Side-chain changes in a nanobody designed against L-carnitine dehydrogenase

The surface covered by this nanobody on L-carnitine dehydrogenase from Alphaproteobacteria is mostly helical, with a strand alongside, and mixes charged and nonpolar side chains. All structures and outcomes described here are model predictions, not experimental measurements.

Target sequence: MNDALFQSAFRVLPDWVDYNGHMGDFAYGIAFSRSVTALMEEIGLGEAYRAENQATLYTLEMRIGYQRECHEGDAFTVATRVLAVDAKRMHLYQEMLDESGERLAWCEQVLLHVARKSGKPKAAPFPPVAAAHLQEMEMAQRDIPYPDWLNRRTGLG

Starting nanobody: EVQLLESGGGEVQPGGSLRLSCAASGFTFSSGGMSWYRQAPGKQREWVSHITSSGLAQYAESVKGRFTISRDNAKNTLYLQMSSLRAEDTAVYYCARGMILDGQYEKVWGQGTLVTVKP

Folding the sequences together gives this model.
């Protein structure tokens, strides 16, 4: 278990499996996305913040790799790493891990902070608490080795 | 089993102070943020304050400058130091921890502790 990463625990739900009993590709995306929801709440970008500030996060890019199947009732953890952050965006890497720590799947996401200005949605800097927490995560996680598939061109460019 | 237990509520004069505590068990306290909410009679539960796992604090405007949230990870305890208390601060105060339950992000709540600011 890597205590430097933000983690969320799950079980494969009955609605997440196909007729073969395998977790469907859509359900991996649900788990990764809900882990981002949990992270947003942790760093002060949760529902209360978004409603009060007319703000949200737009997913600009999401890339999923599927490595091993899992079945209804299986427990897994999503570990989320901040690969990079700038004033308005974050680049996340996530791994879905079984109880033994073996990777079931991975995900990259690029998200943009958006707030309404003059009634229009526009990219906006993260609020100070969220920015500070994302920067702390990125710094604390900087020495974790990159998997080979992250050498592709996804990220803040 | 995840449990949150608030304490430290009571009656206080306007302008007074109280310190609330929330004892946590059944999960890794240090791995995530914690929040305080409150619910006045006849009103909706409202957010009061949040502290991230690294100790960064946020406050609702109505309490900013008067309340201080803190945590002691070694004791698995969340605190809310309340000062300059006003009648409108009268409420049941709840601590909360967000986690994924049944595939959804949800908040786990404590039972609450009553704070009454007397006229």
């Amino acid at each position: 278990m890597n205590d430097a990463l933000f983690q969320s625990a799950f079980r494969v739900l009955p609605d997440w499996v196909d007729y073969n009993g395998h977790m469907g590709d859509f359900a991996y995306g649900i788990a990764f996305s809900r882990s981002v929801t949990a992270l947003m709440e942790e760093i002060g970008l949760g529902e209360a913040y978004r409603a009060e500030n007319q703000a949200t996060l737009y997913t600009l890019e999401m890339r999923i790799g599927y490595q091993r199947e899992c079945h209804e009732g299986d427990a897994f953890t999503v570990a989320t790493r901040v690969l990079a952050v700038d004033a308005k965006r974050m680049h996340l890497y996530q791994e879905m891990l079984d109880e033994s720590g073996e990777r079931l799947a991975w995900c990259e996401q690029v998200l943009l902070h958006v707030a309404r200005k003059s009634g229009k949605p526009k990219a906006a800097p993260f609020p100070p608490v969220a920015a500070a927490h994302l920067q702390e995560m990125e710094m604390a996680q900087r020495d974790i080795p990159y998997p080979d598939w992250l050498n592709r061109r996804t990220g803040l460019g | 089993e995840v449990q949150l237990l608030e304490s430290g509520g009571g009656e206080v004069q306007p302008g007074g102070s109280l310190r609330l505590s929330c004892a946590a068990s059944g999960f890794t306290f240090s791995s995530g943020g914690m929040s305080w909410y409150r619910q006045a009679p006849g009103k909706q539960r409202e957010w009061v304050s949040h502290i991230t796992s690294s100790g960064l604090a946020q406050y609702a405007e109505s309490v900013k400058g008067r309340f201080t949230i803190s945590r002691d990870n070694a004791k698995n305890t969340l605190y809310l130091q309340m000062s300059s208390l006003r009648a409108e601060d009268t409420a049941v105060y709840y601590c909360a921890r967000g986690m994924i339950l049944d595939g959804q992000y949800e908040k786990v709540w404590g039972q609450g502790t009553l704070v009454t600011v007397k006229p």

Numbering runs sequentially along each chain, without an antibody scheme, and residues belong to the binder unless marked as the target's. Each mutant is made from, and compared with, the parent sequence, meaning the best design so far.

Mutant 1 changes T to S at position 52 in CDR2 and Y to F at position 105 in CDR3. T52 rests against target E42, I43 and H133, and Y105 against target T37, A38 and E41. The pair is predicted to boost binding and enters the parent sequence. F105 keeps the same partners, suggesting that the hydroxyl is dispensable, but S52 makes only faint contact and L56 loses its packing against target V129. The contacts do not explain the gain.

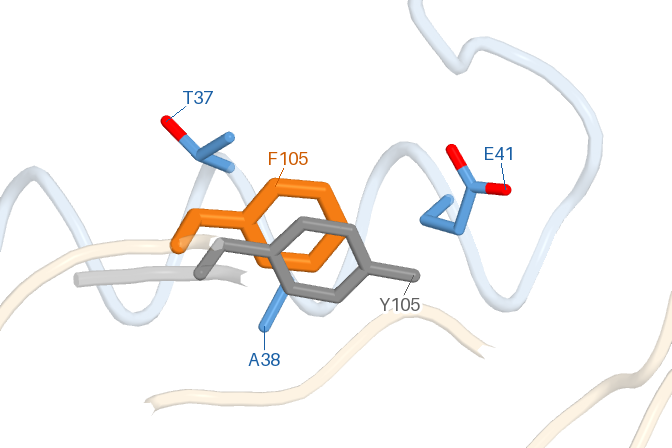
Y to F at position 105, with the old side chain gray, the new one orange, and target T37, A38 and E41 blue. Each close-up shows one of several predicted models, with close polar atoms joined by dashes; some don't hold up in repeat predictions, and the text doesn't count them.

In mutant 2, G becomes Y at position 32 in CDR1, which grazes target E42, and L becomes Q at position 56, which covers target A132 and H133. The modelled interaction gets much weaker. Y32 hydrogen-bonds to the backbone of target Q7, but polar Q56 only skims the helix, so lost nonpolar packing may outweigh that bond.

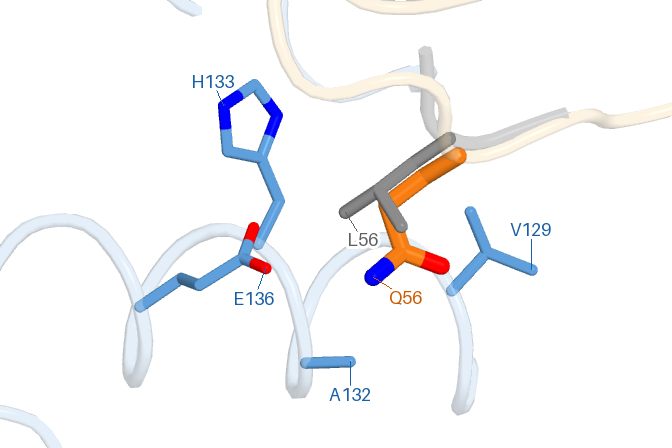
L to Q at position 56, beside target V129, A132, H133 and E136.

Mutant 3 combines S to N at position 52, lightly touching target E42 and H133, with A to V at position 57, brushing target V129. It is far inferior by the score. N52 presses closer to both partners and hydrogen-bonds to the histidine, while V57 stays marginal, leaving the loss unexplained.

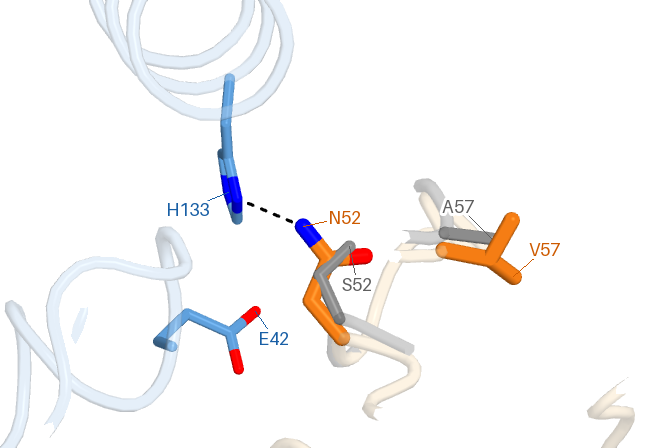
S to N at position 52 and A to V at position 57, with target E42 and H133.

Mutant 4 carries I to V at position 100 and Q to R at position 104. Both original residues lie against target R34, and I100 also meets target F10. Binding is much less likely, by the model. V100 contacts target S8 and F10, while R104 puts a positive charge near target R34, which probably repels it.

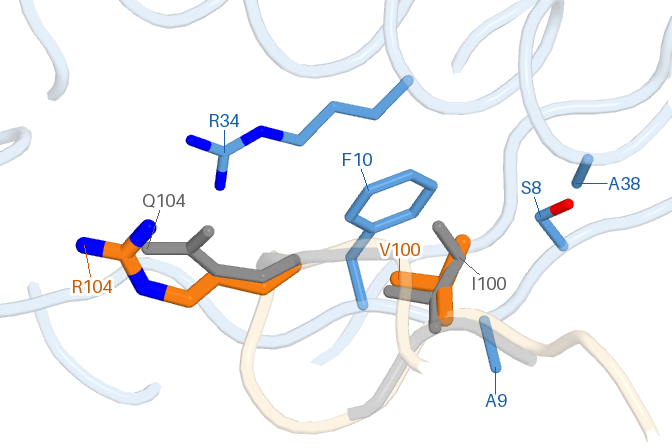
I to V at position 100 and Q to R at position 104, near target S8, F10 and R34.

Mutant 5 changes D to I at position 102, just reaching target L13, and F to Y at position 105, over target T37, A38 and E41. These changes are predicted to diminish binding sharply. No reliable bound arrangement emerges, so contacts offer no explanation.

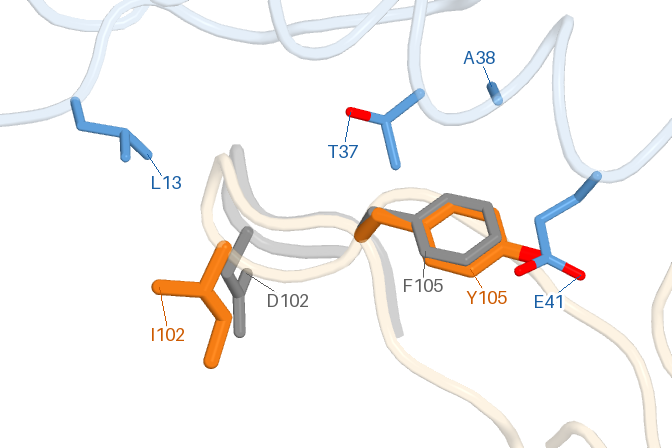
D to I at position 102 and F to Y at position 105, with target L13, T37, A38 and E41.

In mutant 6, S becomes G at position 31, which grazes target F6, and L becomes D at position 101, which has no steady partner. The result is inferior by the score. Neither new residue holds a target contact, so the effect may be indirect, perhaps through loop shape.

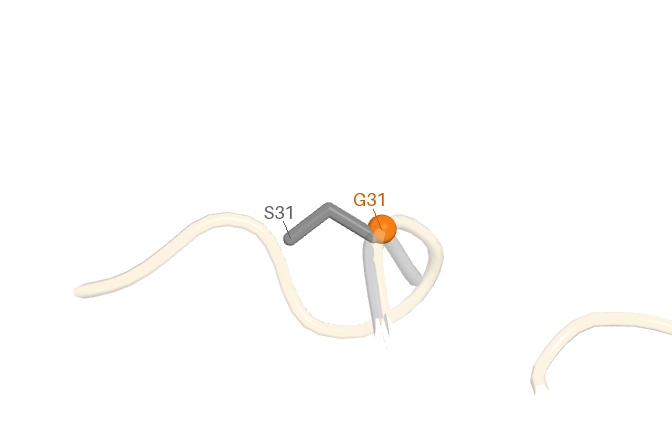
S to G at position 31, with no target residue close enough to draw.

Mutant 7 pairs S to R at position 53 with G to T at position 103. S53 hydrogen-bonds to target E42 through backbone and side chain, and the G103 backbone bonds to target R34. The modelled interaction gets far weaker. Placement of the nanobody is uncertain; either larger residue could disrupt these close bonds.

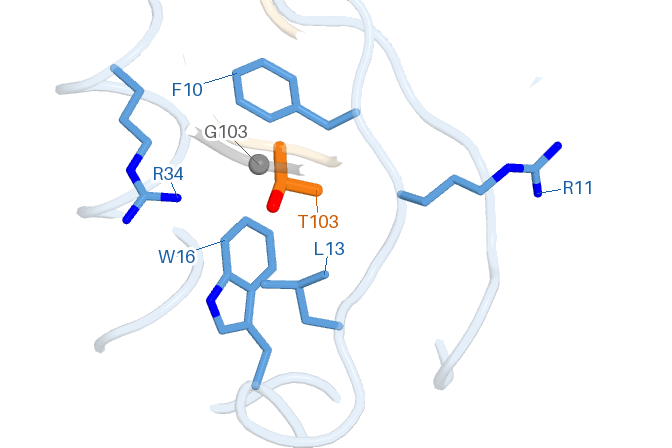
G to T at position 103, among target F10, R11, L13, W16 and R34.

Mutant 8 changes I to L at position 100, against target F10 and R34, and K to R at position 107, salt-bridged to target E41. It is less likely to bind, by the model. R107 bridges to target E41 and E47, while L100 meets target S8, F10 and A38. Lost packing between position 100 and target R34, and between L56 and target A132, may offset these additions.

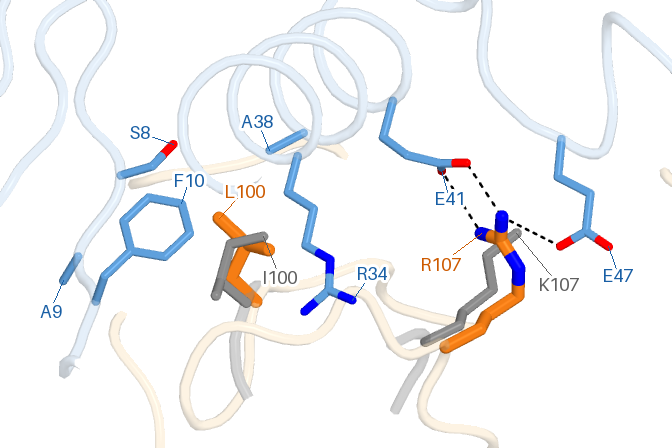
I to L at position 100 and K to R at position 107, near target F10, R34, E41 and E47.

Mutant 9 has S to N at position 52, skimming target E42 and H133, and L to I at position 56, resting on target A132 and H133. The combination is predicted to diminish binding. N52 packs more closely, and I56 trades target A132 for E136. Isoleucine may fit this helix less well, although N52 also appears in unfavorable mutant 3.

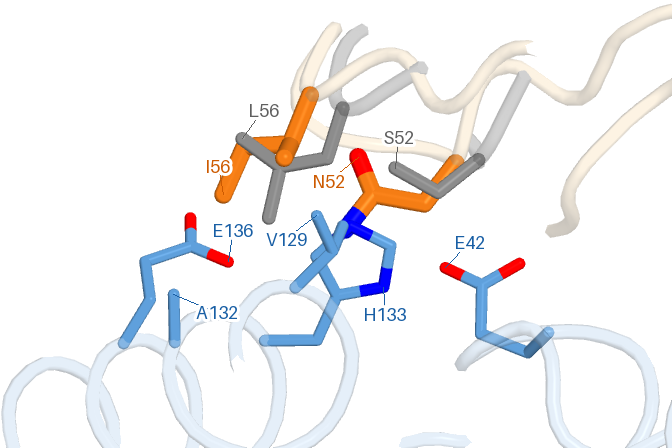
S to N at position 52 and L to I at position 56, with target E42, A132, H133 and E136.

In mutant 10, S becomes L at position 52, in light contact with target E42 and H133, and Q becomes F at position 104, against target R34. By the score, it is greatly inferior. The model finds no dependable pose, possibly because these bulky nonpolar groups suit their charged neighbors poorly.

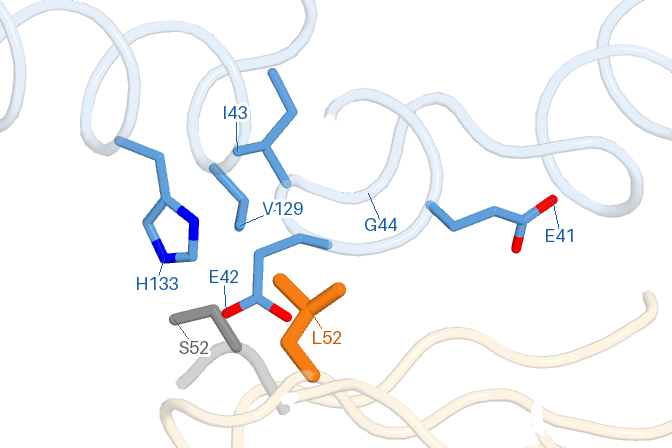
S to L at position 52, near target E42, I43 and H133.

Mutant 11 changes I to Y at position 100, on target F10 and R34, and F to K at position 105, on target T37, A38 and E41. The model rates binding far less likely. The bound geometry is unresolved, but tyrosine may crowd its site, and lysine lacks a flat face to lay on the helix.

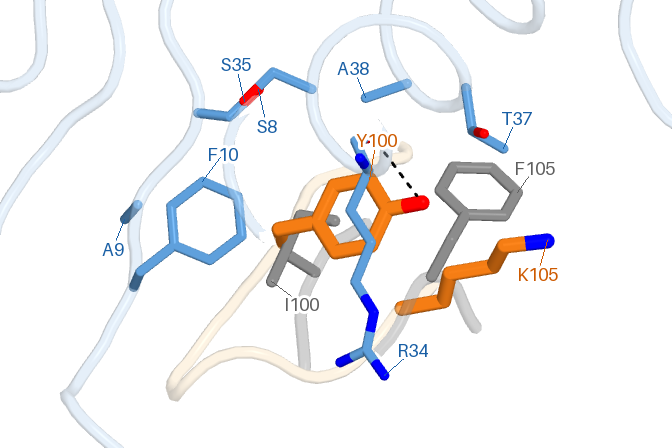
I to Y at position 100 and F to K at position 105, with target F10, R34, T37 and A38.

Mutant 12 carries D to V at position 102, grazing target L13, and Q to D at position 104, lying against target R34. The modelled interaction gets stronger, and both changes join the parent sequence. V102 packs against target L13 and forms a backbone-to-backbone hydrogen bond with target R11, while D104 adds a salt bridge to target R34. Nonpolar fit and charge pairing could both contribute.

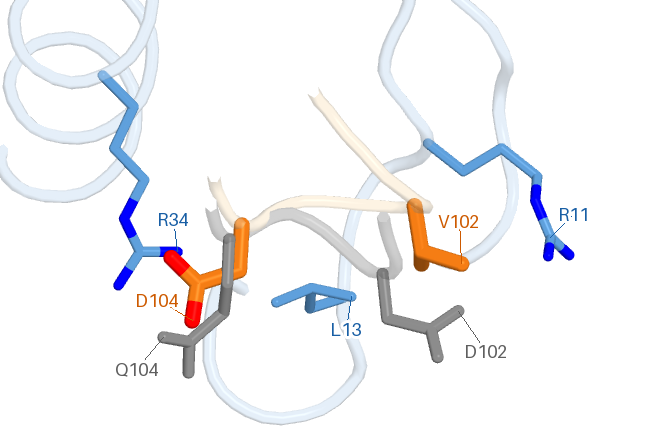
D to V at position 102 and Q to D at position 104, beside target R11, L13 and R34.

Mutant 13 changes D to Y at position 104, bridged to target R34, and F to I at position 105, covering target T37, A38 and E41. Predicted binding diminishes steeply. No trustworthy pose results; removing the negative charge, the ring at 105, or both is a plausible cause.

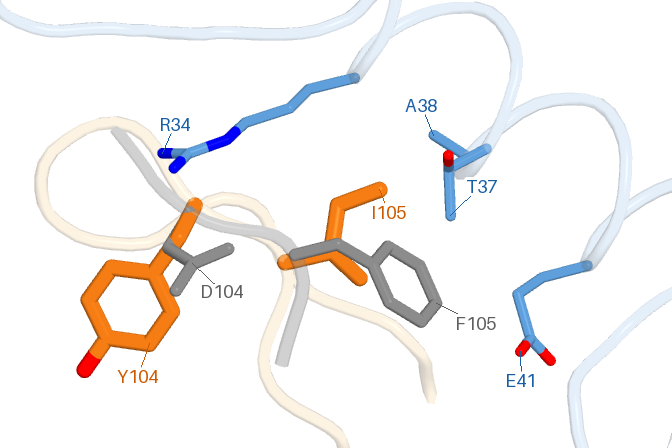
D to Y at position 104 and F to I at position 105, with target R34, T37, A38 and E41.

In mutant 14, G becomes K at position 33, whose backbone bonds to target E42, and Q becomes A at position 58, which lies on target G44 and V129. It is far inferior by the score. The nanobody cannot be placed reliably. Lysine may obstruct the close backbone approach, and alanine probably gives up packing.

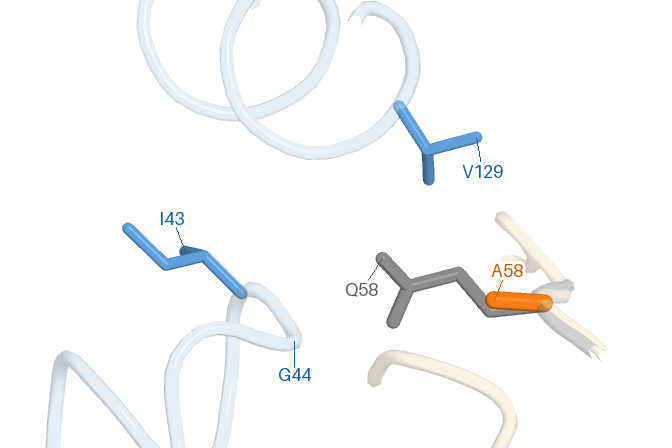
Q to A at position 58, overlaid on the parent's pose near target I43, G44 and V129.

Mutant 15 pairs S to V at position 54, hydrogen-bonded to target E136, with L to Y at position 56, against target A132 and H133. This is predicted to boost binding greatly and becomes the parent sequence. Y56 spans target V129, A132, H133 and E136 and takes over the hydrogen bond. V54 settles against target H133, and S52 against target E42. Broader coverage of the helix likely helps, though neither change is tested alone.

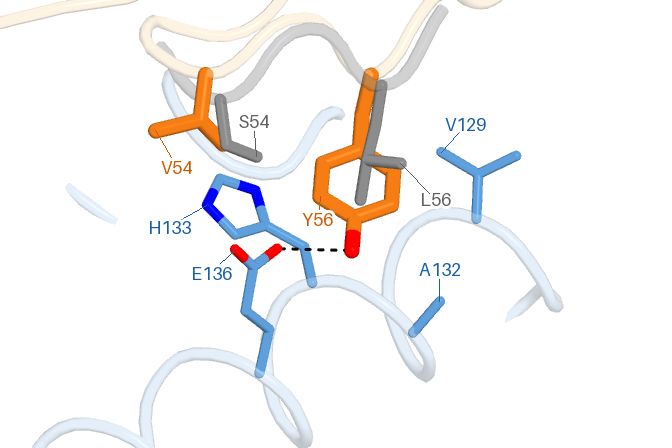
S to V at position 54 and L to Y at position 56, with target V129, A132, H133 and E136.

Mutant 16 changes V to A at position 54, on target H133, and G to Q at position 98 in CDR3, brushing target E41. The modelled interaction gets much weaker. Without a settled pose, lost packing at 54 and crowding at 98 remain conjectures.

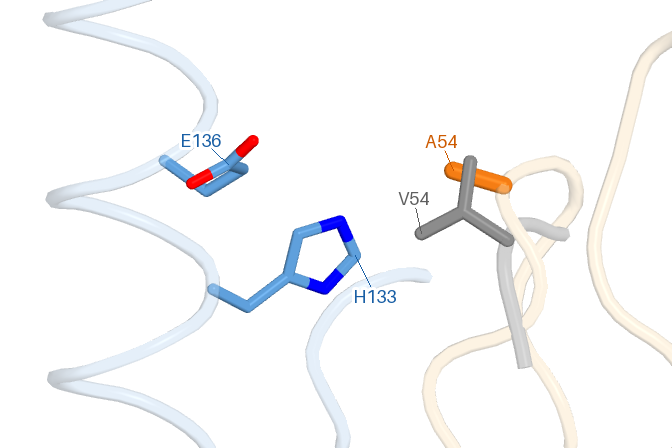
V to A at position 54, beside target H133 and E136.

Mutant 17 combines S to R at position 35, just touching target E41, with S to H at position 53, hydrogen-bonded to target E42. It is much less likely to bind, by the model. The complex is poorly defined; arginine may not fit despite the nearby acid, and histidine may fail to replace the serine hydroxyl.

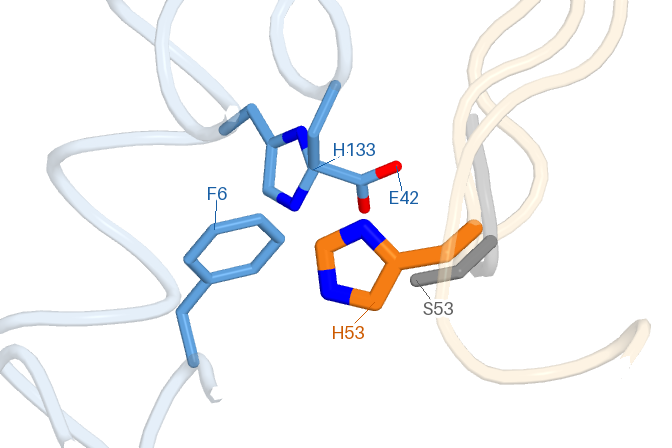
S to H at position 53, overlaid on the parent's pose near target F6, E42 and H133.

In mutant 18, Y becomes S at position 56, spanning target V129, A132, H133 and E136, and V becomes Y at position 102, engaging target R11 and L13. The score marks it as far inferior. S56 merely grazes target V129, while Y102 skims target L13 and loses the backbone bond. S52 also loses its packing against target E42. These losses apparently outweigh new contacts from H50, Q58 and I100 to target E42, I43 and A38, respectively.

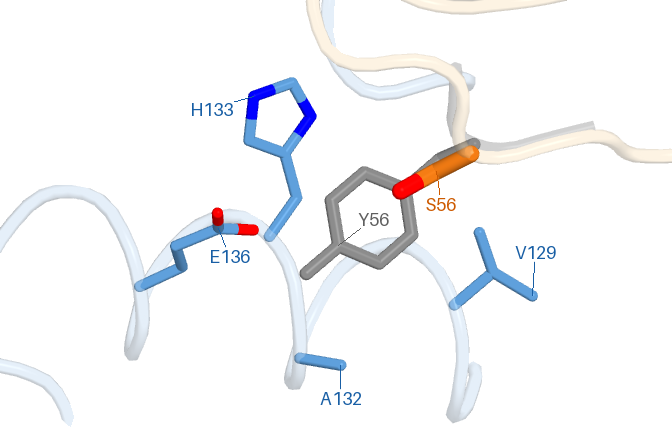
Y to S at position 56, with target V129, A132, H133 and E136.

The best design overall is mutant 15, which carries S52, V54, Y56, V102, D104 and F105. Its interface is confidently modelled, and it is far superior to the start by the score.

Final nanobody: EVQLLESGGGEVQPGGSLRLSCAASGFTFSSGGMSWYRQAPGKQREWVSHISSVGYAQYAESVKGRFTISRDNAKNTLYLQMSSLRAEDTAVYYCARGMILVGDFEKVWGQGTLVTVKP

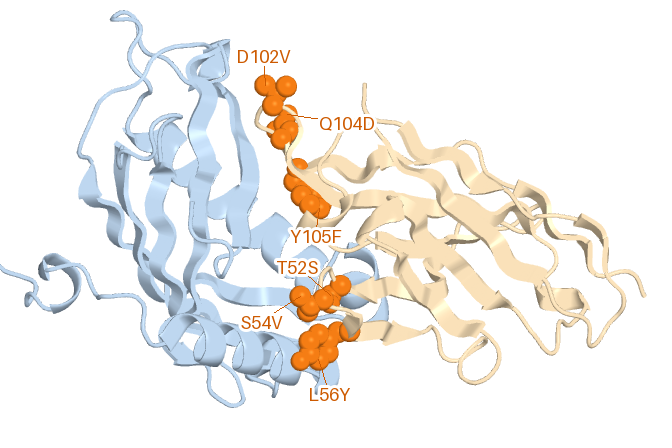
The final complex, with the target pale blue, the binder pale orange, and side chains that differ from the start as orange spheres.

Against this target, the predictions favor small residues around target E42: glycine at 33 and serine at 53 for hydrogen bonds, and serine at 52 alongside. They favor valine at 54 against target H133, tyrosine at 56 to cover that helix and bond to target E136, and retention of Q58 over target G44 and V129. In CDR3, the preferred pattern is branched nonpolar side chains at 100 and 102 for target F10 and L13, glycine at 103, and a phenyl ring at 105 over target T37, A38 and E41. Opposite charges complete it, with D104 facing target R34 and K107 facing target E41.

The predictions disfavor positive charge beside target R34, bulk at 33, 52, 53 or 103, glutamine or serine at 56, and loss of the ring at 105. Because the changes come in pairs, each preference for a single position remains an inference.